# Nanobody mutations against a DUF488 family protein

A tryptophan, set in a loop rich in acidic residues, was the landmark of this site on a DUF488 family protein from the Terrabacteria group. The starting nanobody (VHH) met that loop with CDR1 and CDR2, while CDR3 lay along a nearby helix. All structures and binding effects described here were predicted by a model, and none was measured in an experiment.

Target sequence: MSILLRRIYDENKTLGGHRVLIDRVWPRGISKEDAELDEWLKEIAPSPDLRKWFNHDPAKFNTFKEAYRKEIKANSEAQSKIQELKAVAADKRLILLFGAKDKEHNHAVVLKEIIEDK

Starting nanobody: EVQLVESGGGVVQPGRSLRLSCAASGFTLSHYAMHWVRQAPGKGLEWIGNIKLSGDARYNPSLKSLVTISRDDSTNTLYLQMNSLRAEDTAIYYCARGAYSEGRLRFFTYWGKGTLVTVSS

Here is the predicted structure of the unmutated complex.
Amino acid sequence: MSILLRRIYDENKTLGGHRVLIDRVWPRGISKEDAELDEWLKEIAPSPDLRKWFNHDPAKFNTFKEAYRKEIKANSEAQSKIQELKAVAADKRLILLFGAKDKEHNHAVVLKEIIEDK
Amino acid sequence: EVQLVESGGGVVQPGRSLRLSCAASGFTLSHYAMHWVRQAPGKGLEWIGNIKLSGDARYNPSLKSLVTISRDDSTNTLYLQMNSLRAEDTAIYYCARGAYSEGRLRFFTYWGKGTLVTVSS
């Protein structure tokens, strides 16, 4: 299973694979042409309330992770999409694109763990 | 509910052009890579090409000069333009949403019912 996390603002050259943006809001200053996305999967992103509460605070990350996993478990469309992403990642490189500055404490890290069954 | 409805098929003479439409509902078409696939009588499924969120299209190399995929975001509609049609282009044509893997179409989660194109003199 090949899953890569890439900050969309830090790409000099796009990496090939199945490219999925997992942010709710489109990244400012990035054209669709430059992003070369296969999917913009807004519905998989954390709820606005959870994102606002978390506010990228590393001290809250473990609690954020549990809350985000709970949101996904409660959402049948998200569960179905995760199964599709697992199948894709088994066949080719899956690239999860995110905008957050903190590369270690963000929802992409959590989503990768979920897809990998960790 | 995600739905894809193809239209524009029919009987057409060799050498002519035809434009197929795929009306999408239940999702924003421009948020997903979208695909065209066909199945000739007695044959397997053949990937024709896709169009990415940017509007850039990629094609099966064997069909590249014969087809153009486009999208109208205002009507949530996908198009397949086919030129210089030949008898071997007779097939059921489908639009689909999903991930493309080379030679594998099983990752397409949503399909239309298809539209038949018959190329016959």
């Amino acid at each position: 299973m090949s899953i890569l996390l890439r900050r969309i603002y830090d790409e000099n050259k796009t990496l090939g694979g199945h490219r999925v943006l997992i942010d709710r809001v489109w990244p400012r200053g990035i054209s669709k042409e430059d992003a070369e996305l296969d999917e913009w999967l807004k519905e998989i992103a954390p709820s606005p309330d959870l994102r606002k509460w978390f506010n990228h605070d590393p001290a809250k990350f473990n609690t954020f992770k549990e809350a985000y996993r709970k949101e996904i478990k409660a959402n049948s469309e998200a569960q179905s999409k995760i199964q599709e992403l697992k199948a894709v990642a088994a066949d080719k490189r899956l690239i999860l694109l995110f905008g957050a500055k903190d590369k270690e404490h963000n929802h992409a890290v959590v989503l990768k763990e979920i897809i990998e069954d960790k | 509910e995600v739905q894809l409805v193809e239209s524009g098929g029919g009987v057409v003479q060799p050498g002519r052009s035809l434009r197929l439409s795929c009306a999408a509902s239940g999702f924003t078409l421009s948020h997903y890579a979208m695909h065209w696939v066909r199945q000739a009588p007695g044959k397997g499924l053949e990937w024709i090409g896709n169009i990415k969120l940017s509007g850039d299209a990629r094609y099966n190399p064997s069909l590249k000069s014969l087809v153009t995929i486009s999208r109208d975001d205002s009507t949530n509609t996908l198009y397949l333009q086919m030129n210089s049609l030949r008898a071997e282009d007779t097939a059921i044509y489908y639009c689909a949403r999903g991930a493309y893997s080379e030679g594998r179409l099983r990752f397409f989660t949503y399909w239309g019912k298809g539209t038949l194109v018959t190329v016959s003199s």

Numbering runs sequentially along each chain and follows no antibody scheme. Every mutation was in the nanobody, and each round was compared with the working design, meaning the highest-ranked sequence up to that point.

## Round 1: D56->R

D56->R, in CDR2, gave a large predicted gain. The aspartate had sat close to target E33, putting negative charges side by side, whereas the arginine formed a salt bridge with target E36. Trading repulsion for attraction on this acidic patch was the likely reason. Nanobody R104 also settled against target D91. R56 was carried forward.

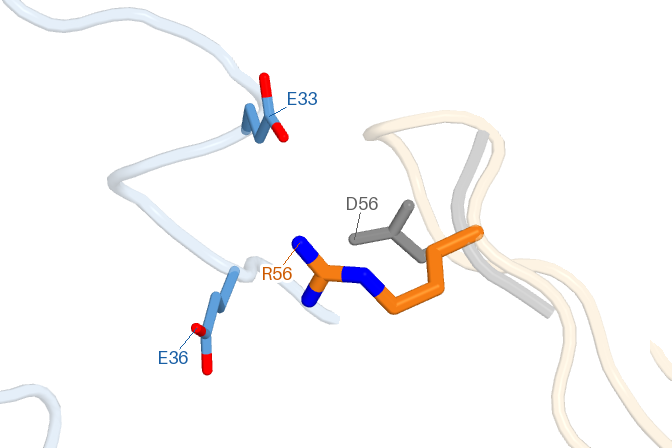
D56->R beside target E33 and E36, with the old side chain in gray, the new one in orange and target residues in blue. Throughout, dashed lines are the polar contacts of just the one model drawn; the discussion ignores those that don't recur across predictions.

## Round 2: A99->V

A99->V, in CDR3, left the ranking about the same. Alanine and valine both rested against target H18 and V88, so the extra methyl groups found no new partner. Nanobody K52 gained some packing with target D38, to no evident benefit. The working design kept A99.

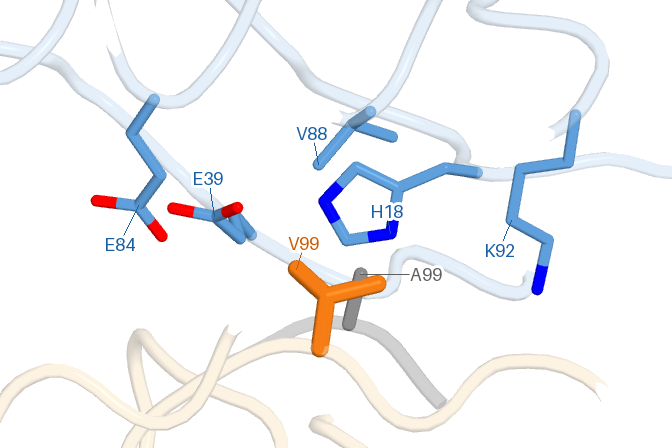
A99->V among target H18, E39, E84, V88 and K92.

## Round 3: S101->Y

With S101->Y in CDR3, the nanobody was predicted to bind worse. Serine had hydrogen-bonded to target D91, and tyrosine gave that up to lean on target K92. Nanobody R106 gained a salt bridge to D91, while R104 lost its packing there. A short hydroxyl side chain probably suited this polar cluster better than a bulky ring, and S101 stayed.

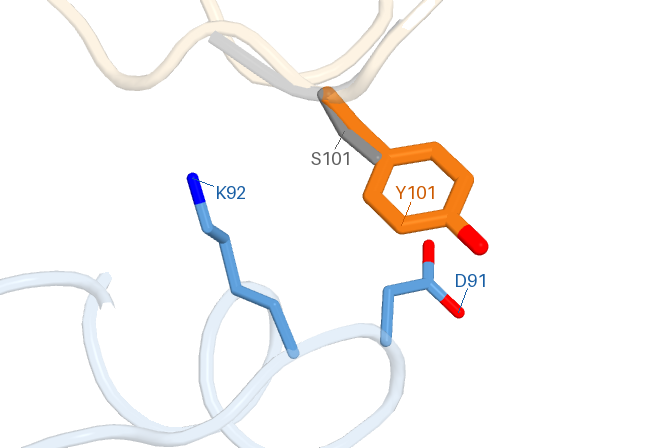
S101->Y next to target D91 and K92.

## Round 4: L53->W

L53->W, in CDR2, ranked far lower. Leucine had lain along the target loop, touching L37, D38, E39 and W40. With tryptophan, the model could not place the nanobody reliably, so there were no new contacts to interpret. The indole may have been too large for a position so close to the loop. L53 was retained.

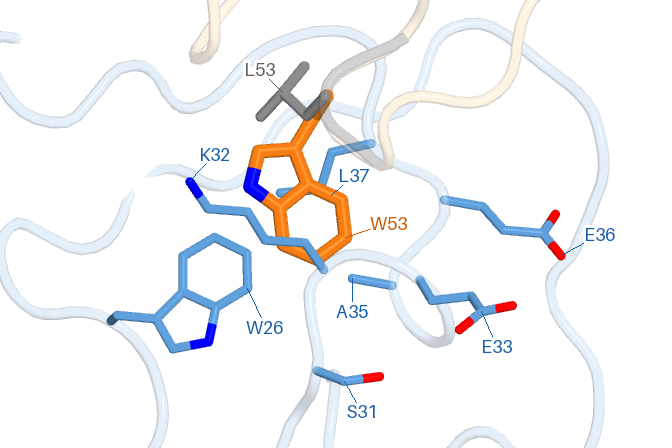
L53->W laid onto the earlier design's pose, with target W26, S31, K32, E33, A35, E36 and L37.

## Round 5: Y32->P

The CDR1 mutation Y32->P was computed to be strongly unfavorable. Tyrosine had rested against target E39, and the proline variant had no dependable binding geometry. Its nanobody neighbors, H31 and A33, had both made backbone hydrogen bonds to the target loop. Besides removing the ring, proline plausibly bent this stretch out of alignment. The mutation was dropped.

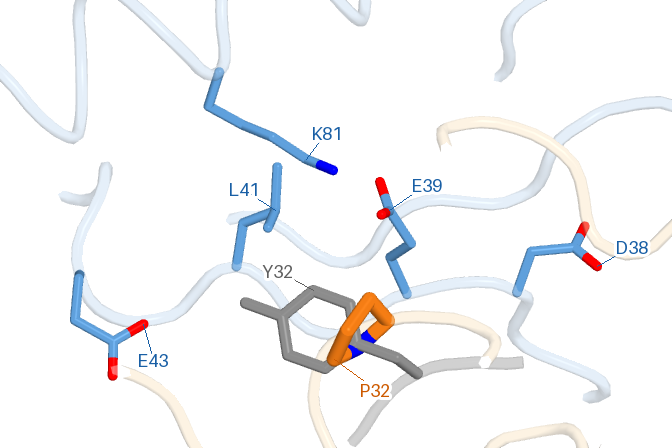
Y32->P with target D38, E39, L41, E43 and K81.

## Round 6: K52->R

K52->R, in CDR2, made essentially no predicted difference. Arginine preserved the lysine's salt bridge with target D38, and it added packing and a hydrogen bond to the backbone at target E36. It also brought its positive charge near target R19, which may have cancelled those additions. K52 remained in the working design.

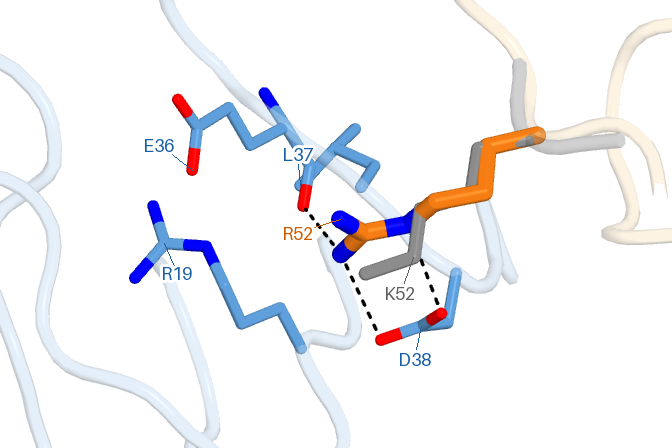
K52->R near target R19, E36, L37 and D38.

## Round 7: R97->K, F107->M and Y110->R

Together, the CDR3 mutations R97->K, F107->M and Y110->R produced a predicted loss. Lysine at 97 left a positive charge near target K81, just as arginine had. Methionine at 107 kept the phenylalanine's contacts with target A87 and D91 and also reached V88, which nanobody A99 no longer touched. Y110 had only grazed target E84, and arginine there found no consistent partner.

Losing the aromatic rings might have loosened CDR3, but no single mutation could be blamed. None was kept.

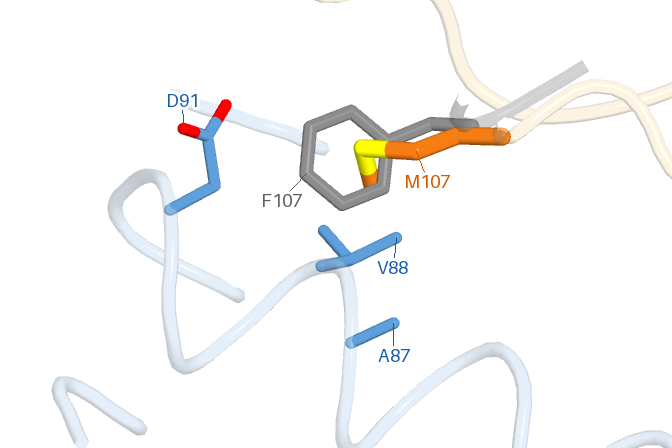
F107->M against target A87, V88 and D91.

## Round 8: A33->H

A33->H, in CDR1, was predicted to bind far worse. Alanine had sat directly against target D38, with a hydrogen bond joining their backbones. The histidine variant yielded no trustworthy complex. Backbone pairing draws chains close together, so there was probably little room for an imidazole ring. The working design kept its alanine.

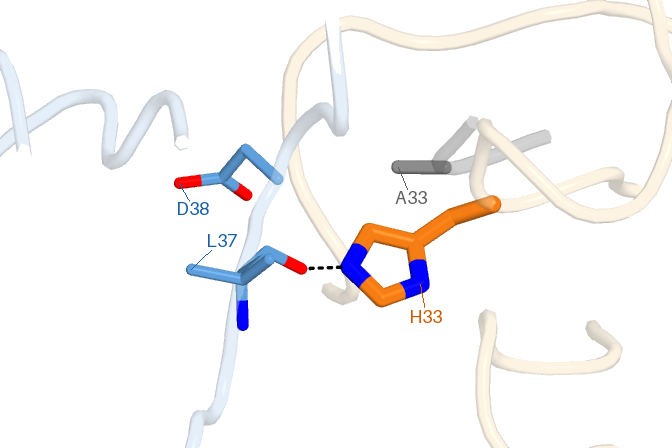
A33->H beside target L37 and D38.

## Round 9: Y100->F

Y100->F, in CDR3, ranked about level with the working design. This position hydrogen-bonded to target K92 through its own backbone, and phenylalanine did the same, which suggested that the tyrosine hydroxyl was dispensable. A salt bridge appeared between nanobody R97 and target E84 without lifting the ranking. Y100 stayed.

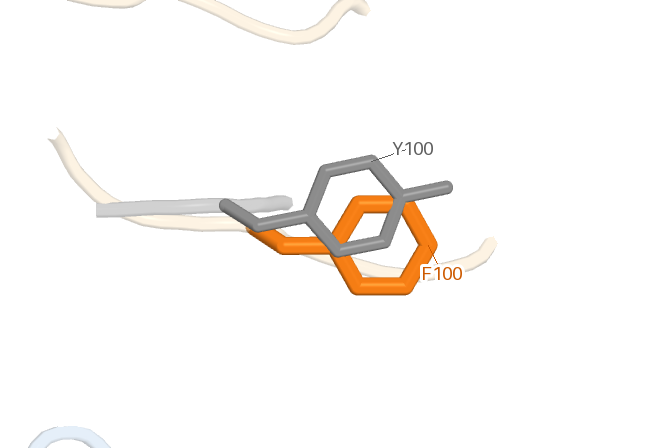
Y100->F, with no target residue close enough to be drawn.

## Round 10: Y100->E

Y100->E was computed to be unfavorable. The backbone hydrogen bond to target K92 survived, although nanobody R104 lost its packing against target D91. Those contacts explained little. Since phenylalanine had been tolerated, a ring here may have supported the shape of CDR3, or an added negative charge may have been unwelcome near an acidic site. The glutamate was discarded.

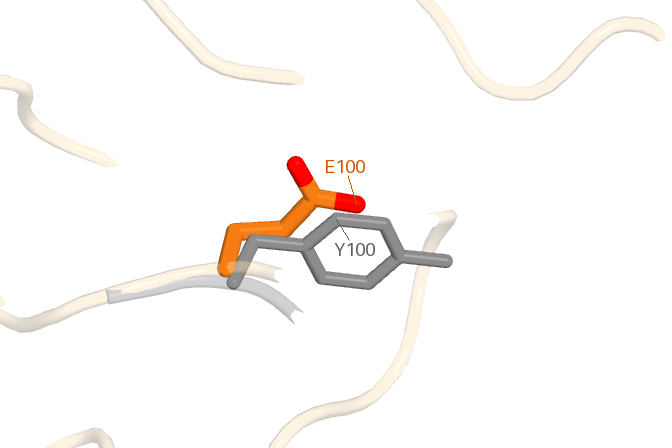
Y100->E, with no target residue within drawing range.

## Round 11: H31->Y, A99->V and T109->Y

The combination of H31->Y in CDR1 with A99->V and T109->Y in CDR3 ranked higher. Tyrosine at 31 kept the histidine's backbone hydrogen bond and packing with target W40, and it extended to target K42. Valine at 99 touched target H18 and V88 as alanine had, and tyrosine at 109 took over the threonine's contact with target E84. Nanobody R104 lost its packing with target D91.

Because A99->V alone had been neutral, one or both tyrosines seemed the likelier source of the gain, perhaps by covering more of the long target side chains. Neither was tested alone. All three mutations entered the working design.

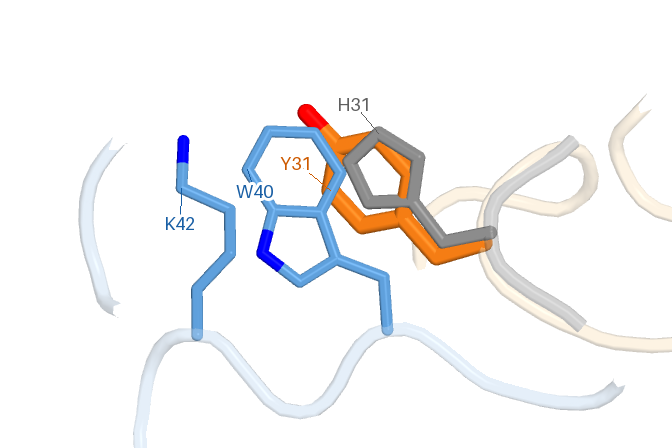
H31->Y alongside target W40 and K42.

## Round 12: Y31->P

Y31->P brought a large predicted loss. The backbone hydrogen bond with target W40 persisted, but the ring's contacts with W40 and K42 disappeared. Nanobody Y32 also lost touch with target L41, as did nanobody L53 with target E39. New CDR2 contacts with target K32 and E36 did not compensate. The backbone bond apparently was not enough without an aromatic side chain, though proline may also have distorted CDR1. Y31 was retained.

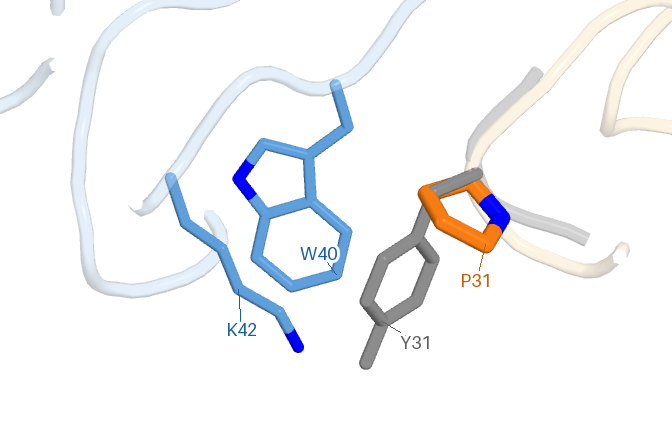
Y31->P with target W40 and K42.

## Round 13: V99->L

V99->L, in CDR3, ranked far below the working design. Leucine kept the valine's contacts with target H18 and V88 and also reached K92, but nanobody Y100 lost its backbone hydrogen bond to that lysine. The space seemed to accept alanine or valine, while the longer leucine probably pushed the neighboring backbone out of place. V99 stayed.

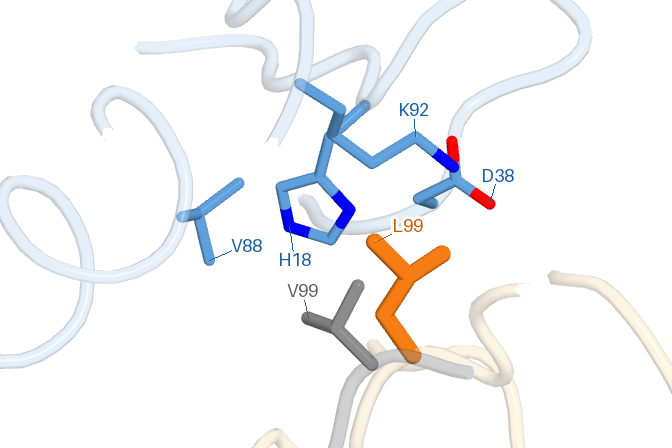
V99->L among target H18, D38, V88 and K92.

## Round 14: L29->F

After L29->F in CDR1, the nanobody was predicted to bind better. Neither leucine nor phenylalanine made lasting contact with the target, and the changes appeared in CDR2. There, L53 gained a backbone-to-backbone hydrogen bond with target L37, and S54 shifted from target E33 to K32. Position 29 commonly points into an antibody domain's core, so the effect was probably indirect, with the ring helping to position the loops. F29 was carried forward.

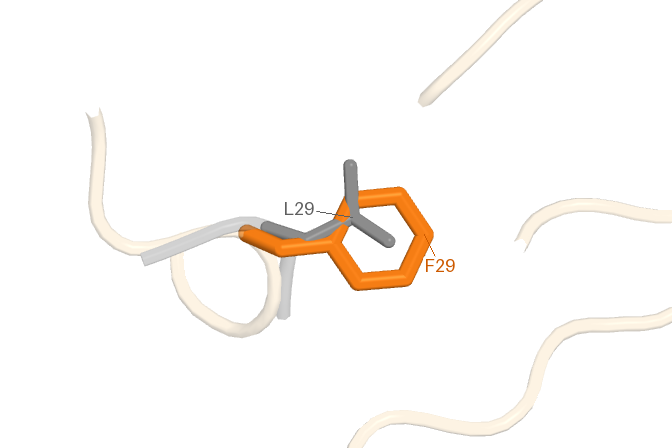
L29->F, with no target residue near enough to be shown.

## Round 15: Y109->M

The CDR3 mutation Y109->M ranked lower. Both side chains lay against target E84, so the contacts did not account for the difference. A flat, rigid ring may have covered that part of the helix better than a flexible methionine. The working design kept Y109.

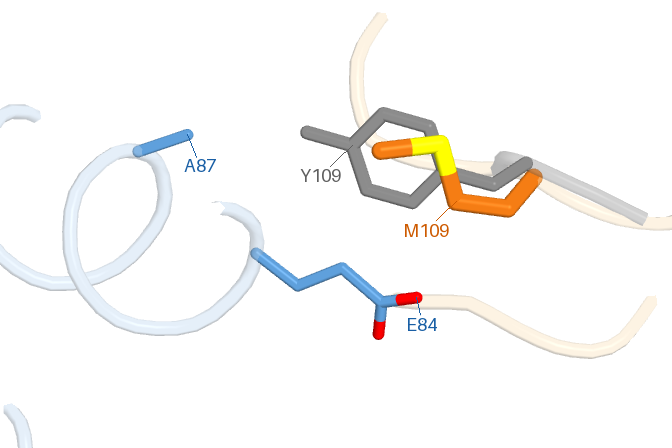
Y109->M near target E84 and A87.

## Round 16: L53->F, R104->S and Y110->P

L53->F in CDR2, combined with R104->S and Y110->P in CDR3, was computed to be highly unfavorable. L53 had paired its backbone with target L37 and touched L37, D38 and E39. R104 had lain against target D91 and formed a salt bridge with it, and Y110 had only brushed target E84.

The variant could not be positioned with any certainty. Crowding at 53 would be consistent with the tryptophan result, but the missing charge or the proline could also have been responsible. All three mutations were dropped.

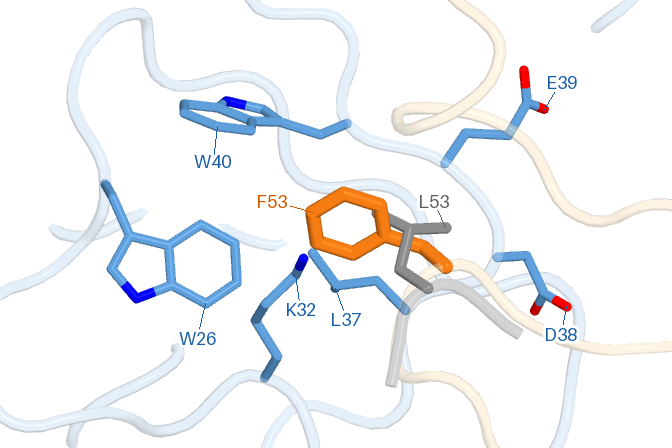
L53->F with target W26, K32, L37, D38, E39 and W40.

## The final design

The working design from round 14 was the best of the series. It carried L29->F, H31->Y, D56->R, A99->V and T109->Y, ranked far higher than the start, and had a confidently predicted interface.

Final nanobody: EVQLVESGGGVVQPGRSLRLSCAASGFTFSYYAMHWVRQAPGKGLEWIGNIKLSGRARYNPSLKSLVTISRDDSTNTLYLQMNSLRAEDTAIYYCARGVYSEGRLRFFYYWGKGTLVTVSS

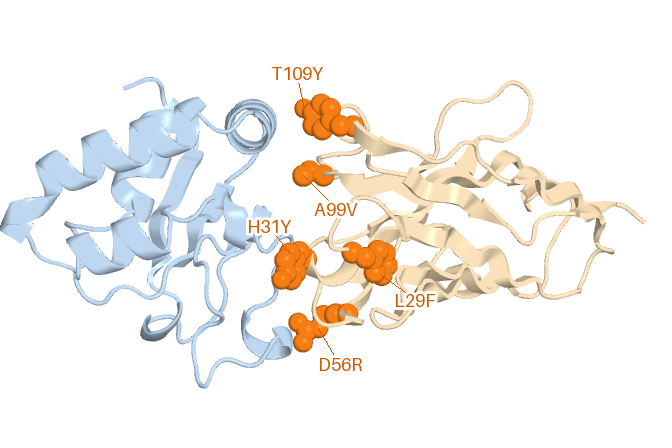
The whole final complex, with the target in pale blue, the nanobody in pale orange and the side chains that differ from the start as orange spheres.

## What this target wants from a binder

The predictions favored close backbone pairing with the target loop, from nanobody positions 31, 33 and 53 to target W40, D38 and L37 respectively. That arrangement did best with aromatic residues at 31 and 32, a small alanine at 33 and leucine at 53, apparently helped from behind by phenylalanine at 29. At the loop's acidic edge, the model preferred positive charge: arginine at 56 for target E36, and either lysine or arginine at 52 for target D38.

In CDR3, the favored residues were alanine or valine at 99 against target H18 and V88, an aromatic at 100, and tyrosine at 109 over target E84. Target D91 was surrounded by nanobody S101, R104, R106 and F107, although only the serine was tested alone.

The predictions argued against proline at 31 or 32, acidic residues at 56 or 100, and added bulk at 33, 53, 99 or 101. Reaching more of the target did not by itself raise a design's rank, so the safer course in this series was to preserve the existing hydrogen bonds and match the local charge.